The target was a DUF370 domain-containing protein from Clostridiaceae, possibly just one domain of it: MFLHLGENIVVPIKDIIGIFDVENSMYSSDTIQFLRMAEEDGFVQRITKDKPKSFIIAEVDKKSKIYLSPISSSTLTKRSETLYYEP

The starting binder was a 124-residue nanobody: EVQLLESGGGEVQPGGSLRLSCAASGFTISDEYMSWYRQAPGKQREWVSTITRSGKTHYAESVKGRFTISRDNAKNTLYLQMSSLRAEDTAVYYCARAPNLYEALLLFLGGNVWGQGTLVTVKP

The site combined a helical stretch of the target, including Gln33, Phe34, Met37 and the acidic Glu40 and Asp41, with hydrophobic strand residues such as Ile17, Phe20, Phe55, Ile57 and Ile66. Target loops supplied Tyr27 and Phe43. The nanobody's CDR3 loop covered much of the hydrophobic surface, CDR2 faced the acidic pair, and CDR1 reached Phe43.

Residues are numbered sequentially along each chain, with no antibody numbering scheme. Nothing here was measured in an experiment: structures and binding outcomes alike were computed. Each candidate was built from, and compared with, the parent sequence, meaning the best design up to that point.

The first candidate, His58Tyr, gave a loss in predicted affinity. In CDR2, His58 had rested against the target's Met37 and Glu40 and formed a hydrogen bond with Glu40. The variant could not be placed reliably on the target, but tyrosine's greater length may have put its polar group out of position for that bond.

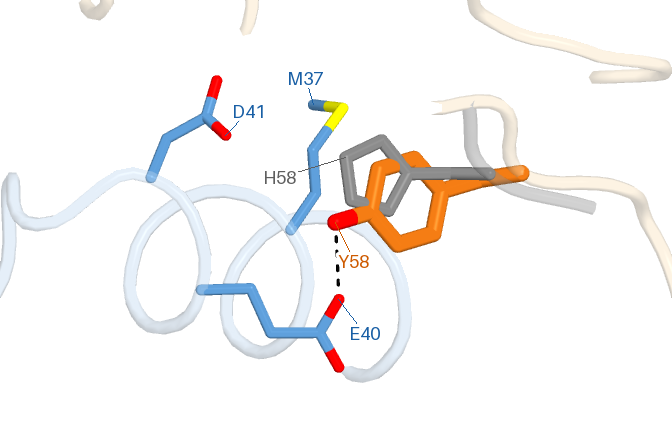
His58Tyr, with the old side chain in gray, the new one in orange, and target residues Met37, Glu40 and Asp41 in blue. Each close-up shows one of several predicted models, with close polar atoms joined by dashes; some don't hold up in repeat predictions, and the text doesn't count them.

Once Phe108Leu was made in CDR3, the modelled interaction with the target was undermined. The phenylalanine had lain along the target's Asp30, Gln33, Phe34 and Met37. No dependable binding arrangement emerged with leucine, which suggests that hydrophobicity alone was not enough and that this helical surface suited a broad, flat ring.

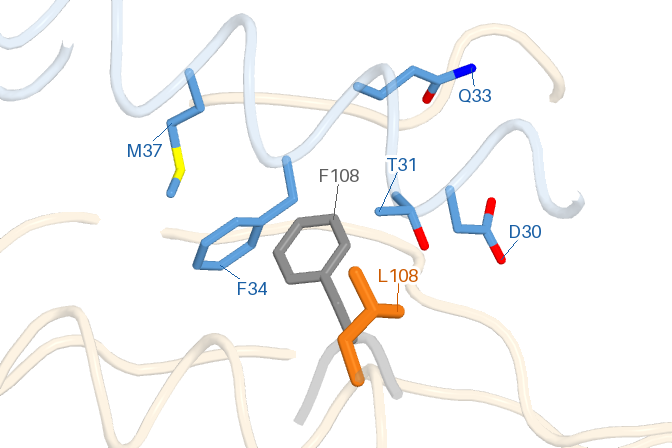
Phe108Leu beside target residues Asp30, Gln33, Phe34 and Met37.

Carrying Tyr33Thr in CDR1, the nanobody was predicted to bind more weakly than the parent sequence. Tyr33 had leaned on the target's Phe43, one aromatic ring against another. Threonine was probably too short to replace that contact, though the variant's placement was too uncertain to show it.

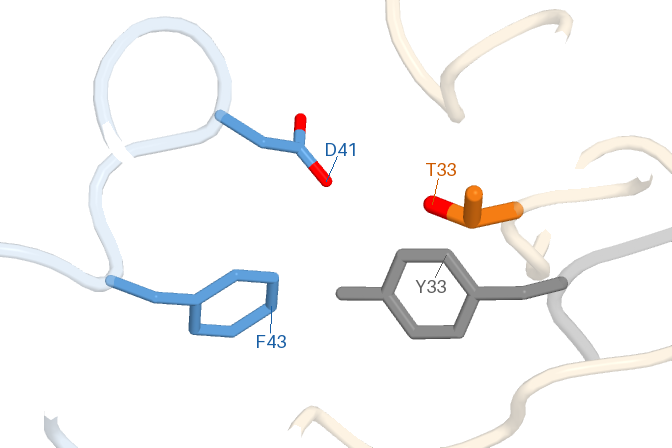
Tyr33Thr near the target's Asp41 and Phe43.

With Tyr33Thr + Tyr102Phe in place, predicted engagement of the target was worse than with the parent sequence. Tyr33 had met the target's Phe43, and Tyr102 in CDR3 its Ile17; the new contacts could not be trusted. Since Tyr33Thr had already lost alone, the result said little about removing the hydroxyl at 102, except that it offered no rescue.

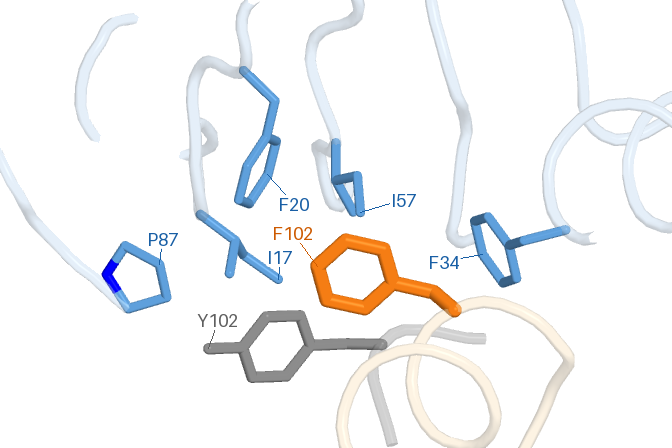
Tyr102Phe, overlaid on the parent's pose, with target residues Ile17, Phe20, Phe34 and Ile57.

The computed affinity conferred by Arg53Val + His58Val trailed that of the parent sequence. In CDR2, Arg53 had only grazed the target's Phe43, whereas His58 had made a hydrogen bond to Glu40 that a valine side chain cannot form. That was a plausible cost, but the complex was poorly defined and the two substitutions were not separated.

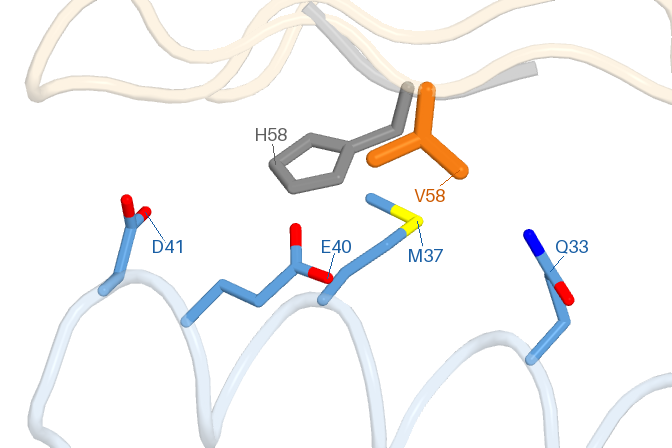
His58Val with the target's Gln33, Met37, Glu40 and Asp41.

The predicted outcome of Lys56Arg + His58Arg, both in CDR2, was a loss of engagement. Lys56 had hydrogen-bonded to the backbone of the target's Glu40, the residue that His58 also held. Arginines might seem natural partners for an acidic patch, yet this pair produced no convincing bound structure.

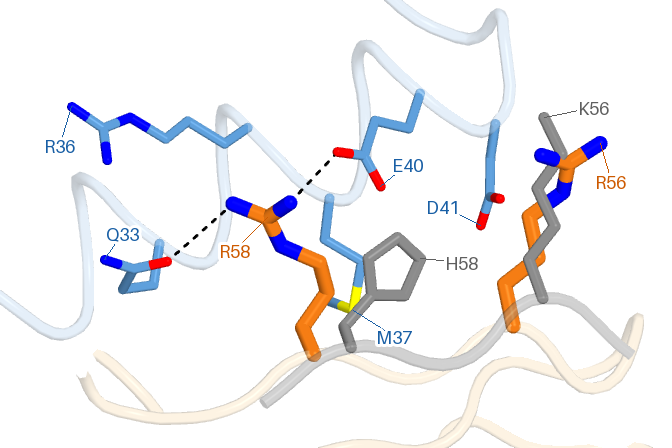
Lys56Arg + His58Arg alongside target residues Arg36, Met37, Glu40 and Asp41.

His58Arg on its own lowered predicted affinity and left the binding geometry unresolved. Tyrosine and arginine had now each fallen short of histidine as single substitutions. Its compact ring seemed better able to sit against the target's Met37 while bonding to Glu40, and opposite charge alone did not appear to replace that fit.

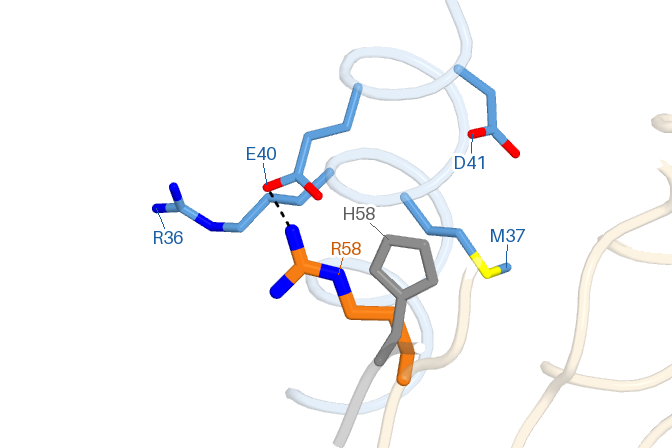
His58Arg near the target's Arg36, Met37, Glu40 and Asp41.

Once Tyr33Trp + Leu109Trp was introduced, the modelled interaction was greatly strengthened. Trp33 kept the contact with the target's Phe43 and extended to Phe34, Met37 and Ala38. In CDR3, where Leu109 had touched only Tyr27, Trp109 also reached the target's Phe20 and hydrogen-bonded to Thr31.

Elsewhere, the binder's framework residue Trp47 gained contact with Met37, and its Thr52 and Ser54 formed hydrogen bonds to Asp41. The larger rings plausibly covered more hydrophobic surface, although neither substitution could be credited alone. This candidate became the parent sequence.

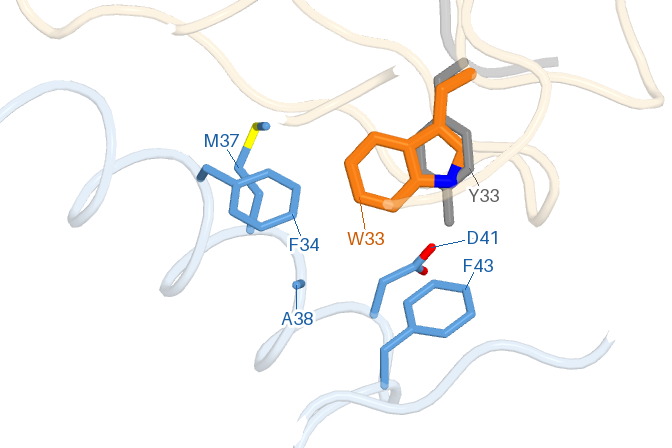
Tyr33Trp among target residues Phe34, Met37, Ala38, Asp41 and Phe43.

Carrying Leu105Phe in CDR3, the nanobody was expected to be a weaker binder than its new parent. Leu105 had nestled among the target's Phe20, Phe34 and Phe55. Phenylalanine kept these and added Ile57, but the binder's Tyr102 and Trp109 both lost Phe20, and Lys56 no longer lay against Asp41. The extra bulk seemingly gained its contact at its neighbors' expense.

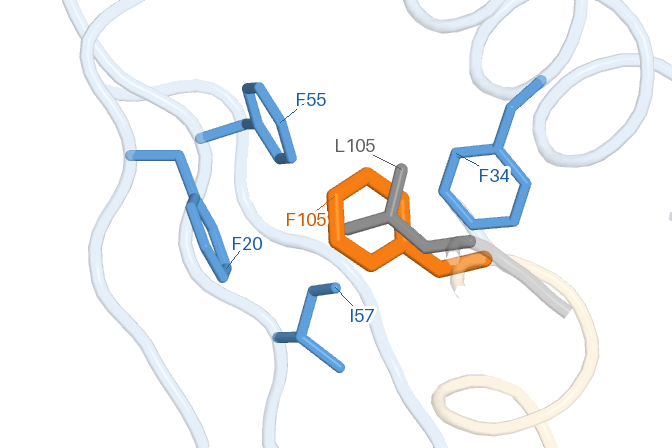
Leu105Phe with the target's Phe20, Phe34, Phe55 and Ile57.

With Arg53Pro in place, the target was predicted to be engaged better than by the parent sequence. Arginine had merely brushed the target's Phe43, and proline made no consistent contact, so the contacts did not explain the gain. Proline restricts the backbone and may have steadied CDR2. The substitution was carried forward.

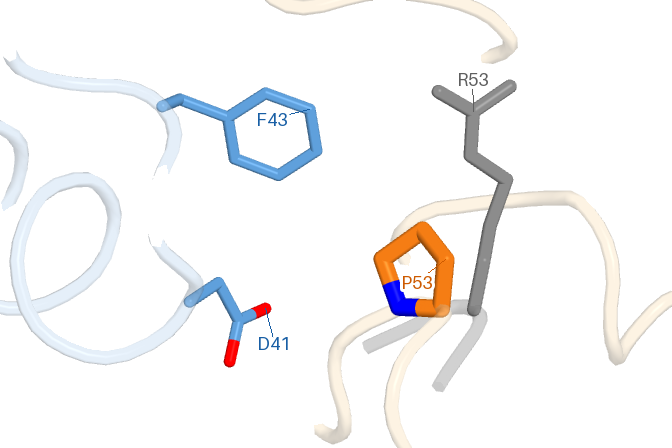
Arg53Pro shown with target residues Asp41 and Phe43.

The computed affinity conferred by Leu105Phe, now on the Pro53 background, trailed far behind that of the parent sequence. Here leucine had contacted the target's Phe34 and Phe55, and the ring added Phe20 and Ile57. The binder's Trp109 again lost Phe20, suggesting that the two aromatic side chains competed for the same space.

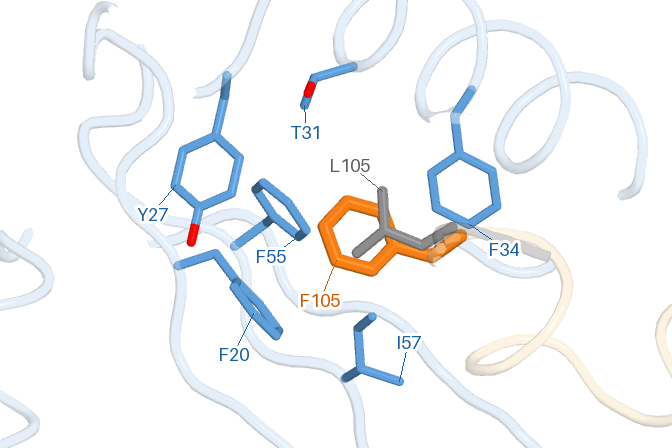
Leu105Phe among target residues Phe20, Tyr27, Thr31, Phe34, Phe55 and Ile57.

The outcome of Leu101Ser + Tyr102Arg in CDR3 was a large loss in predicted engagement. Leu101 had sat against the target's Phe34, Phe43, Ser64 and Ile66, and Tyr102 against Ile17, Phe20 and Ile57. No reliable complex emerged. A small polar residue and a charged one were probably poor partners for this mostly oily surface, though their separate costs were unknown.

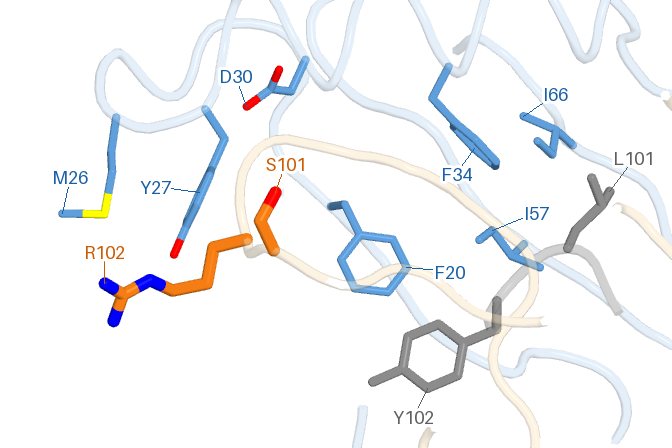
Leu101Ser + Tyr102Arg, overlaid on the parent's pose, with target residues including Phe20, Phe34, Ile57 and Ile66.

The candidate Ser54Arg + Leu101Gly showed a steep drop in predicted affinity and could not be positioned with any certainty. It gave up the CDR2 serine that had hydrogen-bonded to the target's Asp41, along with the leucine that had bridged Phe34, Phe43 and Ile66. Both candidates lacking Leu101 had fared very poorly, which pointed to its importance without isolating it.

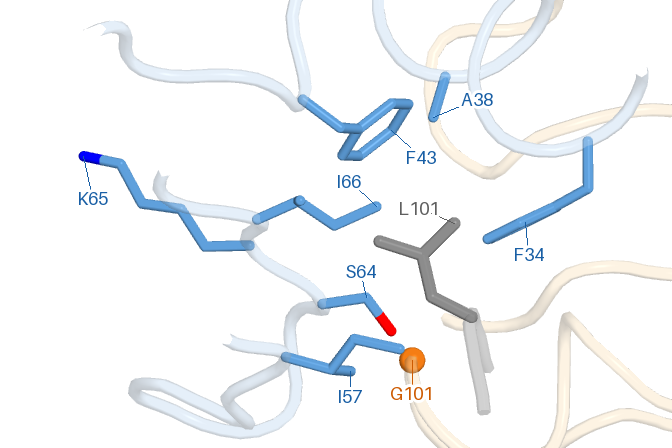
Leu101Gly beside the target's Phe34, Phe43, Ser64 and Ile66.

Once Trp33Phe was made in CDR1, the predicted interaction was strengthened. Tryptophan had touched the target's Met37 and Phe43 in the parent, and phenylalanine kept only Phe43. However, the binder's Lys56 gained a hydrogen bond to the backbone of Asp41, while His58 both touched and hydrogen-bonded to that aspartate. The smaller ring may have let CDR2 settle closer to the helix. Phe33 joined the parent sequence.

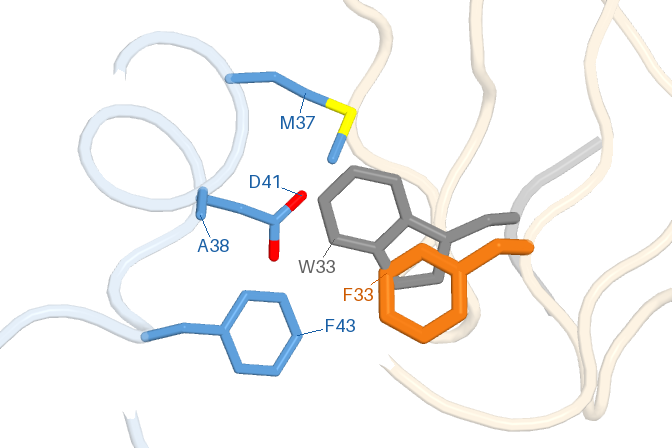
Trp33Phe with target residues Met37, Ala38, Asp41 and Phe43.

Carrying Trp109Tyr, the nanobody was modelled as a weaker binder than the parent sequence. Tyrosine preserved the contact with the target's Tyr27 and the hydrogen bond to Thr31, but traded Phe20 for Asp30. The binder's Trp47 also lost Met37, and Lys56 lost its bond to the Asp41 backbone. Tryptophan's wider double ring thus seemed to offer something beyond a hydrogen bond.

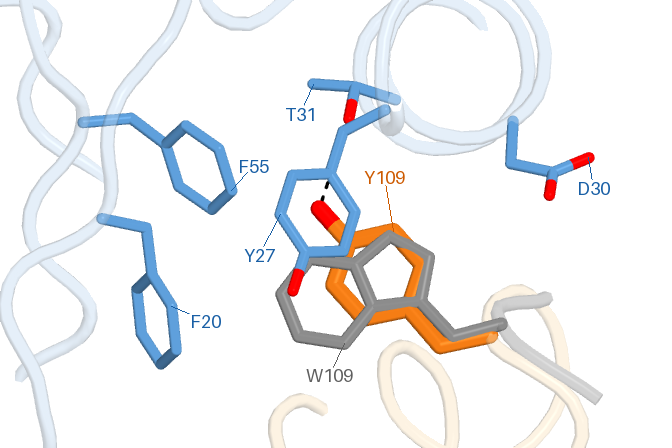
Trp109Tyr near the target's Phe20, Tyr27, Asp30 and Thr31.

With Leu105Phe placed in the Phe33 parent, computed engagement of the target was far worse. The ring added the target's Ile57 to leucine's contacts with Phe20, Phe34 and Phe55. Meanwhile the binder's Trp109 parted from Phe20, Trp47 from Met37, and Lys56 from the Asp41 backbone. In all three backgrounds, wider contact at 105 had come with losses elsewhere.

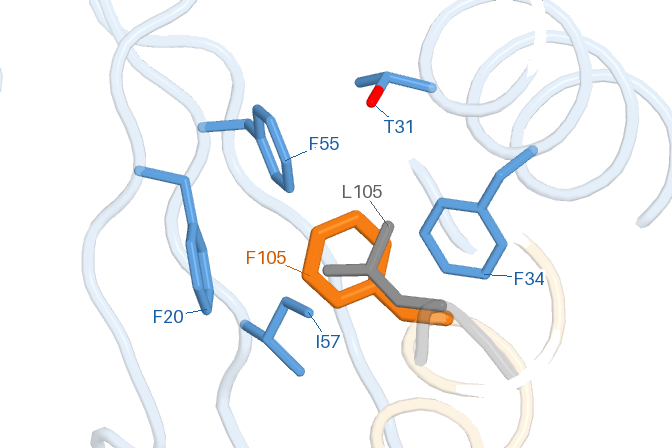
Leu105Phe alongside target residues Phe20, Thr31, Phe34, Phe55 and Ile57.

The predicted affinity conferred by Ser54Leu fell below that of the parent sequence. Ser54 had made only marginal contact with the target's Asp41 in this parent, and leucine found no lasting partner. The contacts offered little explanation, although a greasy side chain may have been ill suited to a polar spot near an aspartate.

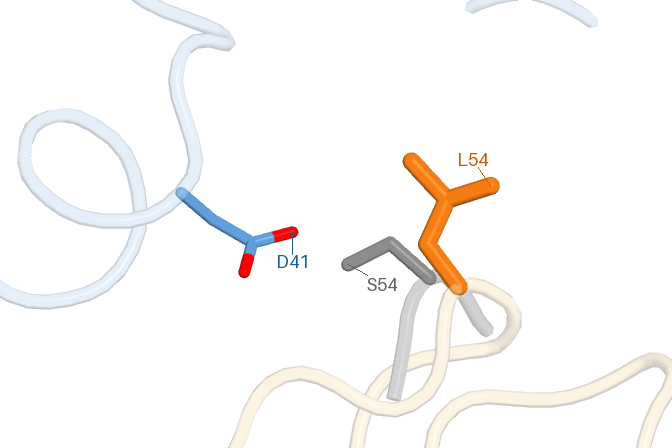
Ser54Leu and the target's Asp41.

The modelled outcome of Leu105Gly was a large loss of engagement. Leucine's contacts with the target's Phe20, Phe34 and Phe55 dwindled to a faint touch on Phe34. The binder's Trp109 swapped Phe20 for Phe55, and Lys56 lost its bond to the Asp41 backbone. Glycine probably left a hollow in the hydrophobic center and may also have loosened the loop.

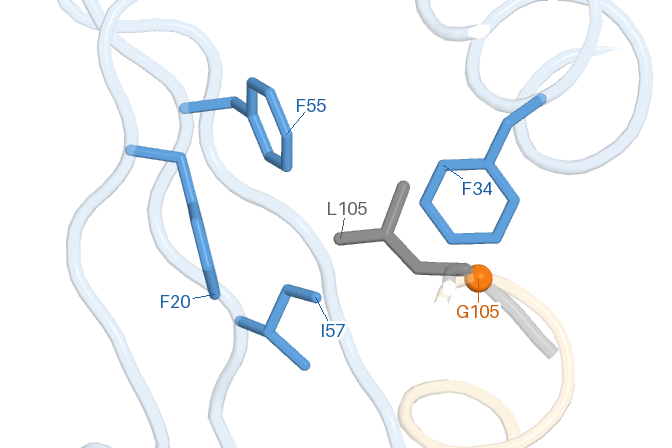
Leu105Gly with target residues Phe20, Phe34, Phe55 and Ile57.

Leu105Lys + Phe108Glu sharply reduced predicted affinity and yielded no trustworthy bound structure. Leu105 had occupied the target's phenylalanine cluster, and Phe108 had covered its Gln33, Phe34 and Met37. Burying charged groups means stripping away their water, a cost this largely nonpolar surface was unlikely to repay. Either substitution, or both, could have been responsible.

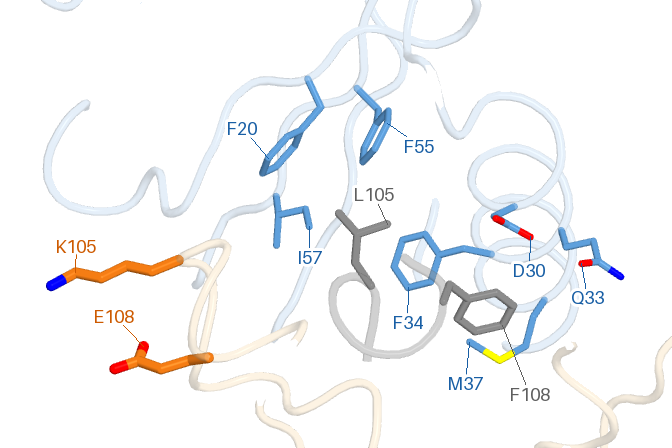
Leu105Lys + Phe108Glu, overlaid on the parent's pose, with target residues including Phe20, Gln33, Phe34, Met37 and Phe55.

The best design overall differed from the start by Tyr33Phe + Arg53Pro + Leu109Trp. It was predicted to bind far better than the starting nanobody, and its interface was modelled with confidence.

Its sequence was: EVQLLESGGGEVQPGGSLRLSCAASGFTISDEFMSWYRQAPGKQREWVSTITPSGKTHYAESVKGRFTISRDNAKNTLYLQMSSLRAEDTAVYYCARAPNLYEALLLFWGGNVWGQGTLVTVKP

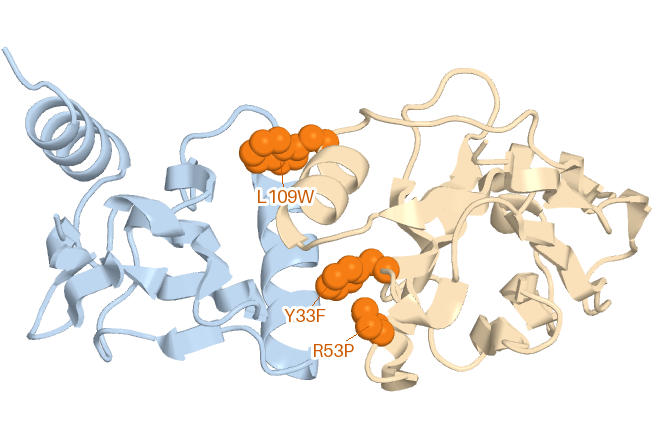
The whole final complex, with the target in pale blue, the binder in pale orange, and the side chains changed by Tyr33Phe + Arg53Pro + Leu109Trp as orange spheres.

The predictions favored a binder whose CDR3 covered the target's hydrophobic patch around Phe20 and Phe34 with side chains of well-matched size. That meant leucine at 105, where phenylalanine seemed too large and glycine too small, and phenylalanine at 108 against the helix. At 109 it meant tryptophan, spanning the target's Phe20 and Tyr27 while hydrogen-bonding to Thr31. The binder's Leu101 and Tyr102 completed this surface, although they were only ever changed in paired substitutions.

Toward the target's Glu40 and Asp41, the predictions favored histidine at binder position 58, supported by hydrogen bonds from Thr52 and Lys56, with Trp47 and Thr50 resting on the target's Met37. They also preferred a modest aromatic ring at binder position 33 facing Phe43, proline over arginine at 53, and serine over leucine at 54. What they disfavored was placing charge on the hydrophobic patch, shrinking the side chains that covered it, replacing His58, or adding bulk that cost neighboring residues their contacts.